The starting design was an antibody Fv of 221 residues, modelled against an ACT domain-containing protein from Nitrosopumilales. Its loops straddled the target's C-terminal strand and reached a neighbouring helix and several loops. All structures and binding effects described here were computed, and none should be taken as an experimental result.

Target sequence: MGRLLKIFILLPDKPGALKEVVDEITAANANIVEVVHDRLSLDINAGSAGVTLSLETEGEKSAQELIQRLKDKQIQFKLMT

Starting design: VH: EVQLQQSGPELVQPGASVKISCKTSGYTFTKLILHWVKQSHGKSLEWIGGINPYDDGTSYKQSFKDKATLTVDKSSSTAYMELNSLTSEDSAVYYCATTNSDYWGQGTLVTVSA VL: DILLTQSPAILSVSPGERVSFSCRASQSFYSNAHWFQQRINGSPRLLIEYTSMLASGIPSRFSGSGSGTDFTLTINSVESEDIADYYCQQHGIFPNTFGSGTKLEIK

Here is the predicted structure of the unmutated complex.
Amino acid sequence: MGRLLKIFILLPDKPGALKEVVDEITAANANIVEVVHDRLSLDINAGSAGVTLSLETEGEKSAQELIQRLKDKQIQFKLMT
Amino acid sequence: EVQLQQSGPELVQPGASVKISCKTSGYTFTKLILHWVKQSHGKSLEWIGGINPYDDGTSYKQSFKDKATLTVDKSSSTAYMELNSLTSEDSAVYYCATTNSDYWGQGTLVTVSA
Amino acid sequence: DILLTQSPAILSVSPGERVSFSCRASQSFYSNAHWFQQRINGSPRLLIEYTSMLASGIPSRFSGSGSGTDFTLTINSVESEDIADYYCQQHGIFPNTFGSGTKLEIK
């Protein structure tokens, strides 16, 4: 069963920041359904940018595996679901 | 192993300022936001603000915006919080913690006395 | 600001009992609920992140659940080392906020 996961990811303003995130999504066998550029969230005010990703995962366990992968790579994020 | 080592206890007079340090190790300093948290005696935890060491971006809870100033020194992988115009209400233990609060410093006791 | 209300303020249970800690929010912050243990004279220690994910090195007797505005931390079989204060936190909606805390006592 697929599970929808919506996450906000804080991206540093440097080359390859989004690629690192996409690589982890691919490794977790998840599909990107939607990408929305997102301005600085309420936590950090200056200079930061992010993306909100809508993902389809294979299930709850797969979704948790993706979240753990992002944590292990020290990618900063918040859940939007 | 990620470690956050905070500076030692401070005893200060009302009206003074104090600067607390949080030295990090075991991860790439610029990859995680550092947060500061206040815990008054016998009370819950209160988020003060955070700083992104990558671009020095900060955010503060409104009640701390004129009280606390967050800075970082990338060369020493150290974050700082300065508290100004201290009063007895500022007496507390102050913690630094990483983005998801996975790792916490040991805390720094600040005591403001007359 | 999102208010997190933890009740009761004190839970008193016998060793081996199942205990649940309640955290209720004034509004939804999605699934960004985190739970912390703080032993006397200690720093907070992360137990559960993102509502239900067990943090590294945390015993499997701890679990989390919830959705919307109602979140629960559960200790399946309480041990004496679990004597501590327990806090919930939301990190989904600015500013970050913590619950009022629940103290766990062992009879």

Numbering is sequential along each chain. Antibody residues are marked VH or VL, and unmarked residues belong to the target. VH Lys31 formed a salt bridge with Glu20, VH Thr99 hydrogen-bonded to Gln76, and VH Ile33 rested against Leu10, Ile44 and Gln76. VL Tyr50 lay on Ile67, Phe77 and Leu79, while VL Glu49 paired with Lys71. Each step mutated the template, meaning the best design so far, and was compared with it.

The first step put phenylalanine in place of VH Ile33 and tyrosine in place of VL Ser31, and was predicted to destabilize the complex. The phenylalanine gave up Leu10 and Ile44 for Asn45, perhaps fitting the isoleucine's hydrophobic niche poorly. The tyrosine lay against Leu79 and Thr81 but lacked the serine's hydrogen bond to the Thr81 backbone. The starting design remained the template.

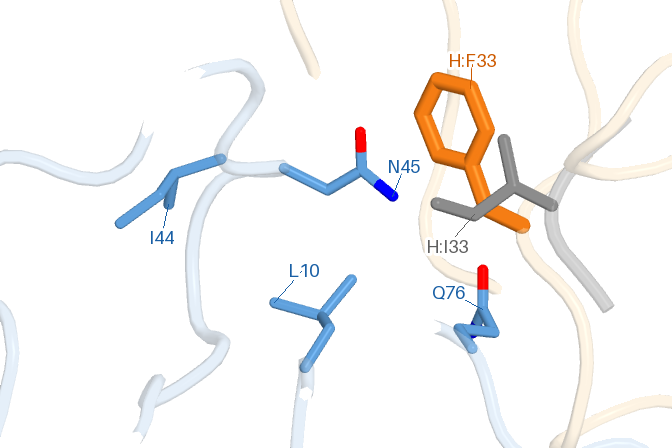
Phenylalanine in place of VH Ile33 near Leu10, Ile44, Asn45 and Gln76, with the old side chain gray, the new one orange and target residues blue. Each close-up shows one of several predicted models, with close polar atoms joined by dashes; some don't hold up in repeat predictions, and the text doesn't count them.

Lysine in place of VH Leu32, with serine in place of VL Asn32, ranked far lower and was discarded. No reliable binding pose emerged. The leucine had only grazed Gln74 and Gln76, whereas the asparagine had hydrogen-bonded to the Leu79 backbone, a reach that the shorter serine might not manage.

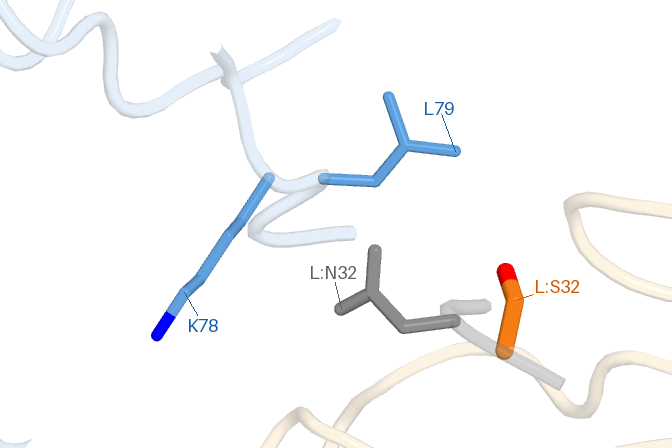
Serine in place of VL Asn32 near Lys78 and Leu79, overlaid on the template's pose.

The third step introduced leucine in place of VH Ile33, aspartate in place of both VH Gly57 and VH Asn100, and tryptophan in place of VL Tyr50. This variant was expected to be a much weaker binder and was dropped. Its placement on the target was uncertain, leaving the cause unresolved, although VH Ile33 and VL Tyr50 had both supplied hydrophobic packing.

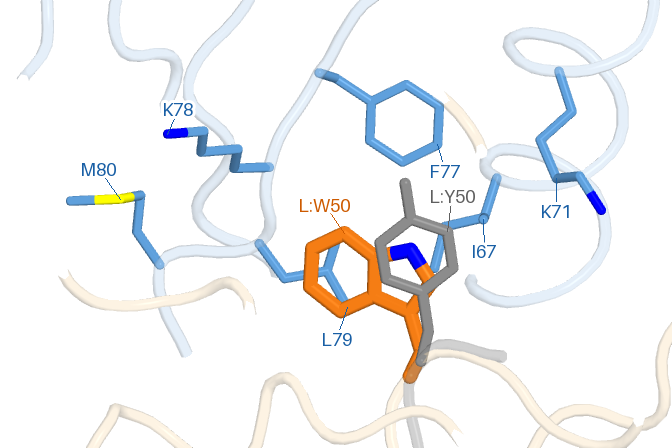
Tryptophan in place of VL Tyr50 near Ile67, Phe77 and Leu79, overlaid on the template's pose.

Next, VL received valine in place of Phe29, leucine in place of Tyr30, tyrosine in place of His91 and aspartate in place of Gly92. The set was computed to be unfavorable and was not kept. The leucine preserved packing on Met80 and Thr81, the aspartate's backbone bonded to Lys78, and the valine stayed clear of the target. The histidine's hydrogen bond to Asp43 disappeared, one possible cost.

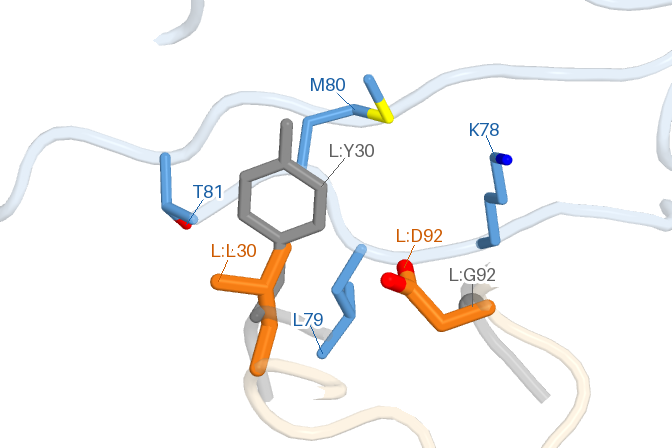
Leucine in place of VL Tyr30 and aspartate in place of VL Gly92, near Lys78, Met80 and Thr81.

The fifth step, also in VL, placed glutamate at Tyr30, phenylalanine at Met53, arginine at Leu54 and aspartate at Gly92, and was predicted to stabilize the complex. The methionine had packed only on Ile67, but the phenylalanine covered Glu60, Gln64, Ile67 and Leu79, plausibly because a broad ring suits this surface between helix and strand. The other new residues made only glancing contact. Elsewhere, VH Asp102 gained a salt bridge with Lys71 and the VH Thr28 backbone bonded to Gln74, while hydrogen bonds to the Lys73, Leu79 and Thr81 backbones were lost. This variant became the template.

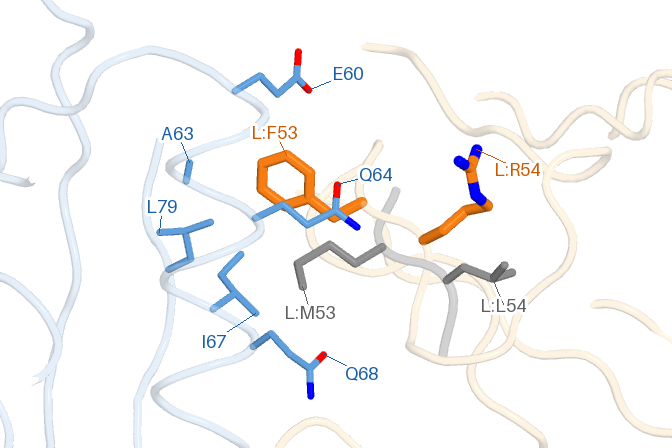
Phenylalanine in place of VL Met53 and arginine in place of VL Leu54, near Glu60, Gln64, Ile67 and Leu79.

In VH, tryptophan in place of Gly26, phenylalanine in place of Tyr27, arginine in place of Leu32 and valine in place of Ile51 were predicted to diminish binding sharply. The arginine still packed on Gln74 and the others made no lasting contact, but the VH Thr28 bond to Gln74 was lost. Such small contact changes hardly explained the drop; the mutations may have reshaped CDR-H1. None was retained.

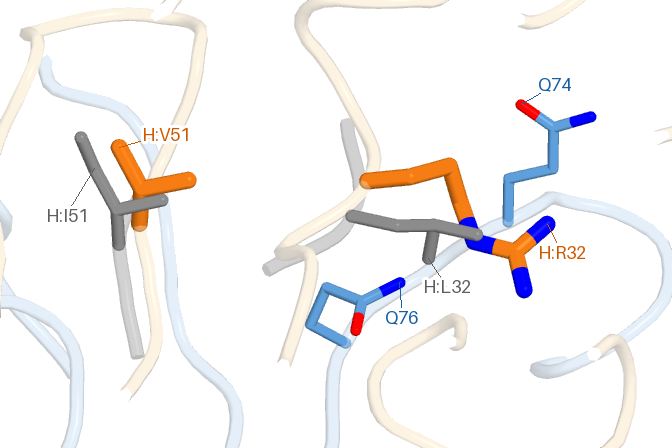
Arginine in place of VH Leu32 and valine in place of VH Ile51, with Gln74 and Gln76.

The seventh step combined serine in place of VH Thr99, histidine in place of VH Asn100, aspartate in place of VL Asn32 and tyrosine in place of VL His91. It ranked about level with the template, which was kept. The serine's hydroxyl maintained the bond to Gln76, the histidine bonded to the Phe77 backbone, and the tyrosine leaned on Lys78. These gains may have been offset as VH Asp55 released Ser48 and VL Phe53 left Leu79.

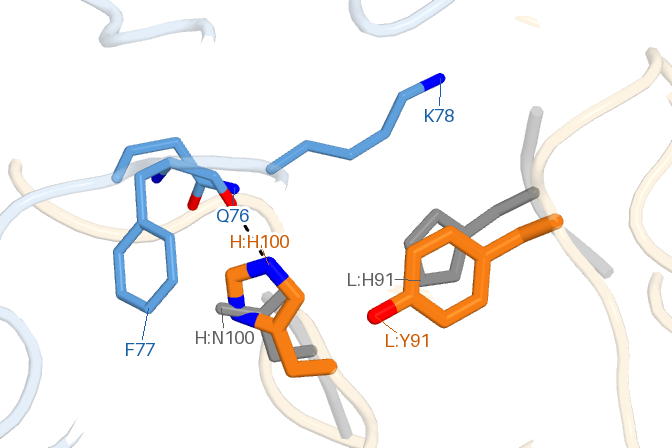
Histidine in place of VH Asn100 and tyrosine in place of VL His91, near Gln76, Phe77 and Lys78.

Aspartate in place of VH Leu32, asparagine in place of both VH Asp55 and VH Thr99, and lysine in place of VL Ser52 were together predicted to boost binding. The lysine turned a hydrogen bond with Glu60 into a salt bridge, despite the like charge of Arg3 nearby. VH Asn55 held Ser48 and added a bond to the Ala46 backbone, consistent with an amide's ability to donate as well as accept. VH Asn99 kept the bond to Gln76, although VH Ile33 withdrew from that residue, and VH Asp32 only brushed the target. All were carried forward, with no single mutation separable as the cause.

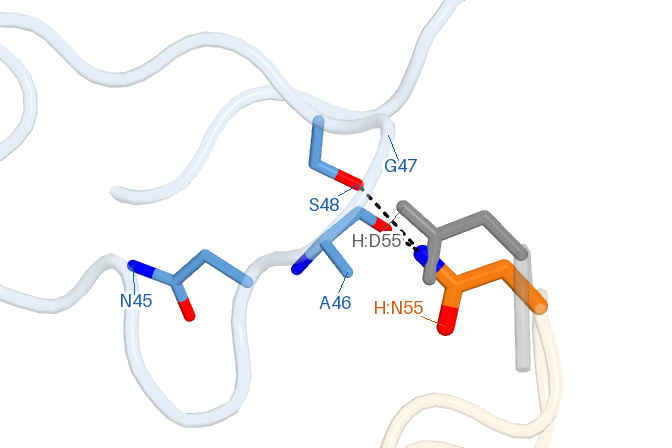
Asparagine in place of VH Asp55 beside the loop from Asn45 to Ser48.

The ninth step put lysine in place of VH Asn100 and, in VL, glycine in place of Glu30, histidine in place of Lys52 and asparagine in place of Asp92. It was computed to be strongly unfavorable and was abandoned. Without a dependable pose, the reasons could only be inferred: a mostly neutral histidine would forfeit the Glu60 salt bridge, and the new lysine would bring positive charge to a position that had touched Lys71.

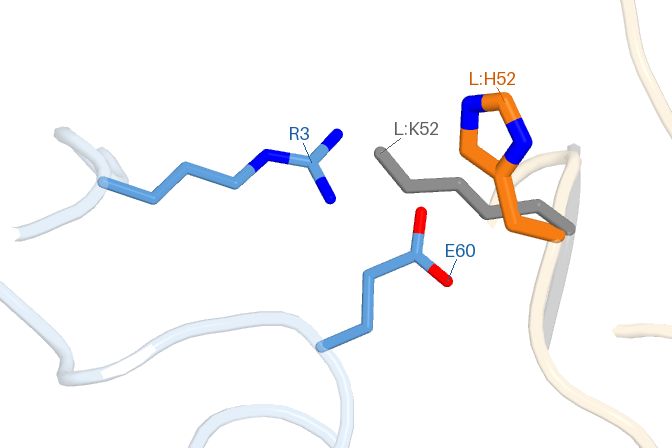
Histidine in place of VL Lys52 near Arg3 and Glu60, overlaid on the template's pose.

Tyrosine in place of VH Gly57, with valine in place of VL Ala55, left predicted binding essentially unchanged. The ring reached Ala46 and Gly47, where glycine had offered no side chain, and the valine skimmed Lys71. However, VH Asn55 lost its bond to Ala46 and VH Asn100 its packing on Lys71. The template stood.

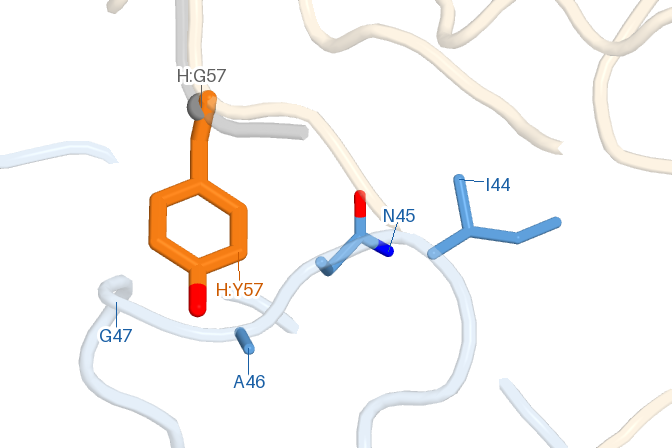
Tyrosine in place of VH Gly57 beside the loop from Ile44 to Gly47.

With isoleucine in place of VH Asn52 and tryptophan in place of VL Tyr50, the design ranked about the same and was not adopted. The isoleucine packed on Ile44. The tryptophan covered Phe77, Lys78 and Leu79 as the tyrosine had, but without its hydrogen bond to the Leu79 backbone, and VH Asn55 again released Ala46. The larger ring thus appeared to be tolerated here.

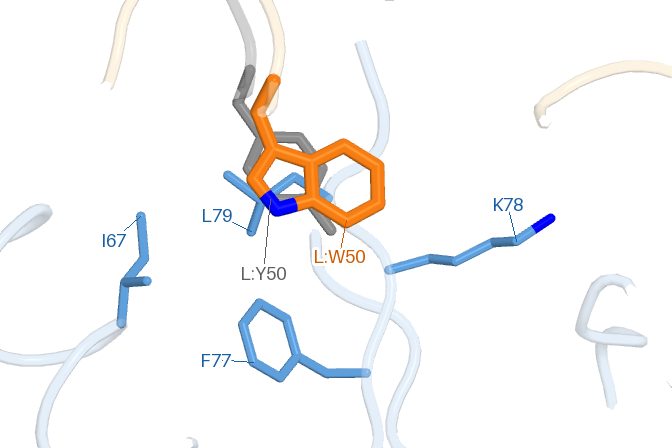
Tryptophan in place of VL Tyr50 near Ile67, Phe77, Lys78 and Leu79.

The twelfth step brought valine in place of VH Ile33, asparagine in place of both VL Glu30 and VL Ser31, and aspartate in place of VL Phe94. A weaker binder was expected, and the variant was set aside. The valine still met Ile44, and the asparagines remained peripheral. The clearest loss was the phenylalanine's packing on Asp43, whose negative charge would tend to repel an aspartate.

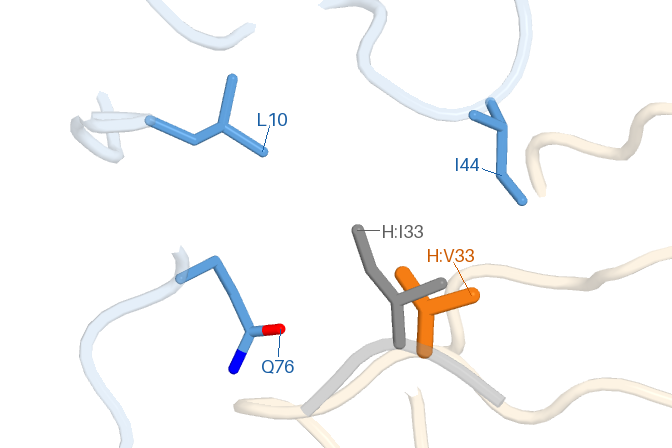
Valine in place of VH Ile33 near Leu10, Ile44 and Gln76.

Serine in place of VH Tyr27, phenylalanine in place of VH Ile33, tryptophan in place of VL Tyr50 and methionine in place of VL Phe53 were predicted to destabilize the complex severely, and were rejected. The binding mode was unresolved. Since the tryptophan had been tolerated before, suspicion fell more on the rings removed from Gln74 and the helix around Ile67, or on the bulk added beside Ile44.

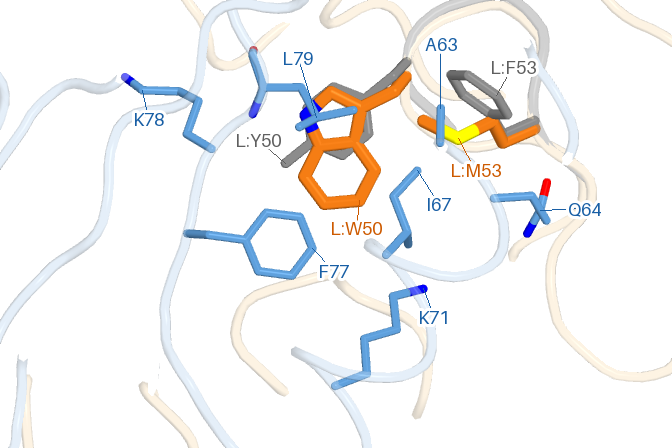
Tryptophan in place of VL Tyr50 and methionine in place of VL Phe53 near Gln64, Ile67, Phe77 and Leu79, overlaid on the template's pose.

The fourteenth step paired valine in place of VH Pro53 with tyrosine in place of VH Gly57, and ranked higher, becoming the template. The tyrosine now lay on Ile44 and Ala46. VH Tyr54 regained packing on Pro12, and VH Lys31 and VL Tyr50 bonded again to the Lys73 and Phe77 backbones, respectively. The valine made no steady contact, but because the tyrosine had brought no net gain with a different partner, removing the proline may have let CDR-H2 settle better.

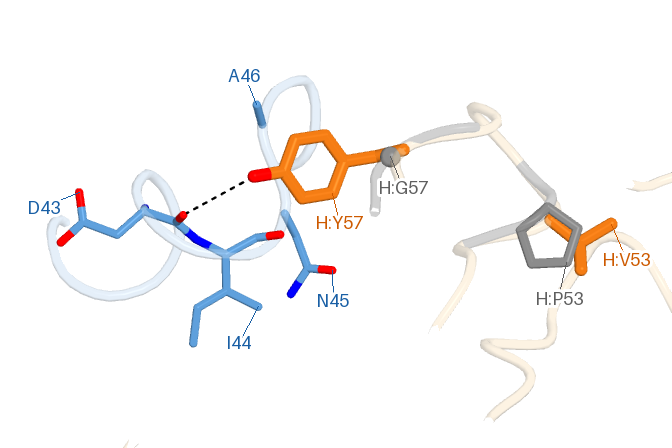
Tyrosine in place of VH Gly57 and valine in place of VH Pro53, near Asp43, Ile44 and Ala46.

Asparagine in place of VH Asp32, threonine in place of both VH Asn99 and VH Asn100, and leucine in place of VL Glu30 were predicted to diminish binding greatly, and were not kept. The threonines preserved the Gln76 hydrogen bond and the Lys71 contact, and the leucine's backbone bonded to Thr81. Packing on Gln76 passed from VH residue 99 to VH Ile33, and VL Tyr50 shifted its backbone bond from Phe77 to Leu79. These modest changes did not account for so large a fall.

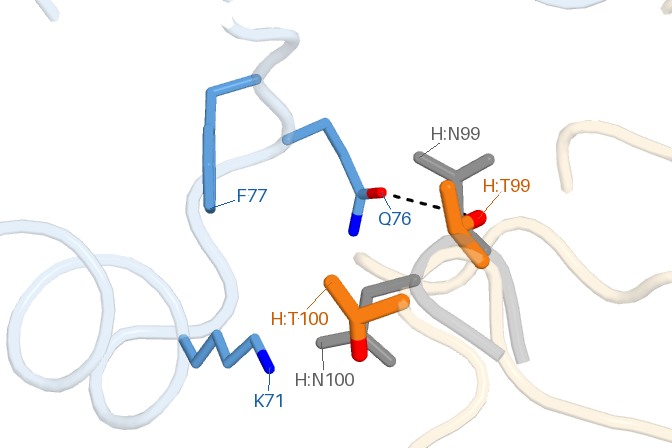
Threonine in place of VH Asn99 and VH Asn100, near Lys71, Gln76 and Phe77.

The best design was therefore that of the fourteenth step, which ranked far above the start and had a confidently modelled interface. It carried Asp32, Val53, Asn55, Tyr57 and Asn99 in VH, and Glu30, Lys52, Phe53, Arg54 and Asp92 in VL.

Final design: VH: EVQLQQSGPELVQPGASVKISCKTSGYTFTKDILHWVKQSHGKSLEWIGGINVYNDYTSYKQSFKDKATLTVDKSSSTAYMELNSLTSEDSAVYYCATNNSDYWGQGTLVTVSA VL: DILLTQSPAILSVSPGERVSFSCRASQSFESNAHWFQQRINGSPRLLIEYTKFRASGIPSRFSGSGSGTDFTLTINSVESEDIADYYCQQHDIFPNTFGSGTKLEIK

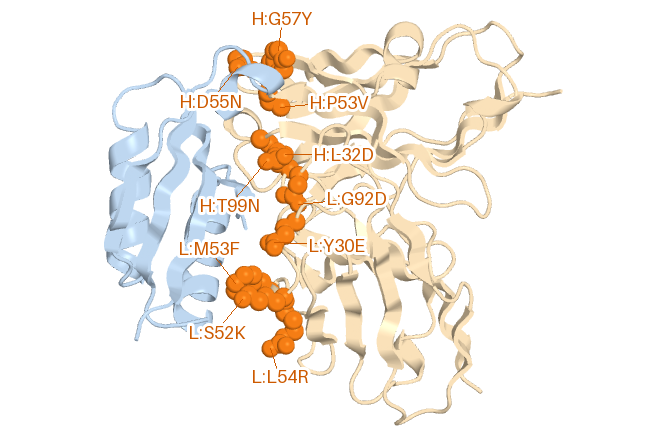
The final complex, with the target pale blue, the antibody pale orange and side chains that differ from the start as orange spheres.

For this target, the predictions favored aromatic rings on the hydrophobic surface between helix and strand: VL Tyr50 over Phe77 to Leu79, and VL Phe53 over Ala63, Gln64, Ile67 and Leu79. Complementary charges flanked them, with VL Lys52 at Glu60, and VL Glu49 and VH Asp102 at Lys71. VH Tyr27, Thr28 and Lys31 held the region around Gln74, while Gln76 suited a small hydrogen-bonding side chain at VH 99. In CDR-H2, the favored arrangement was Asn55 at Ser48, Tyr54 on Pro12, and Tyr57 on Ile44 and Ala46, accompanied by Val53. The predictions argued against phenylalanine at VH 33, positive charge at VH 32 or VH 100, acid at VL 94, and giving up VL Lys52 or VL Phe53. Each of these was tested only alongside other mutations, so the individual preferences remained inferences.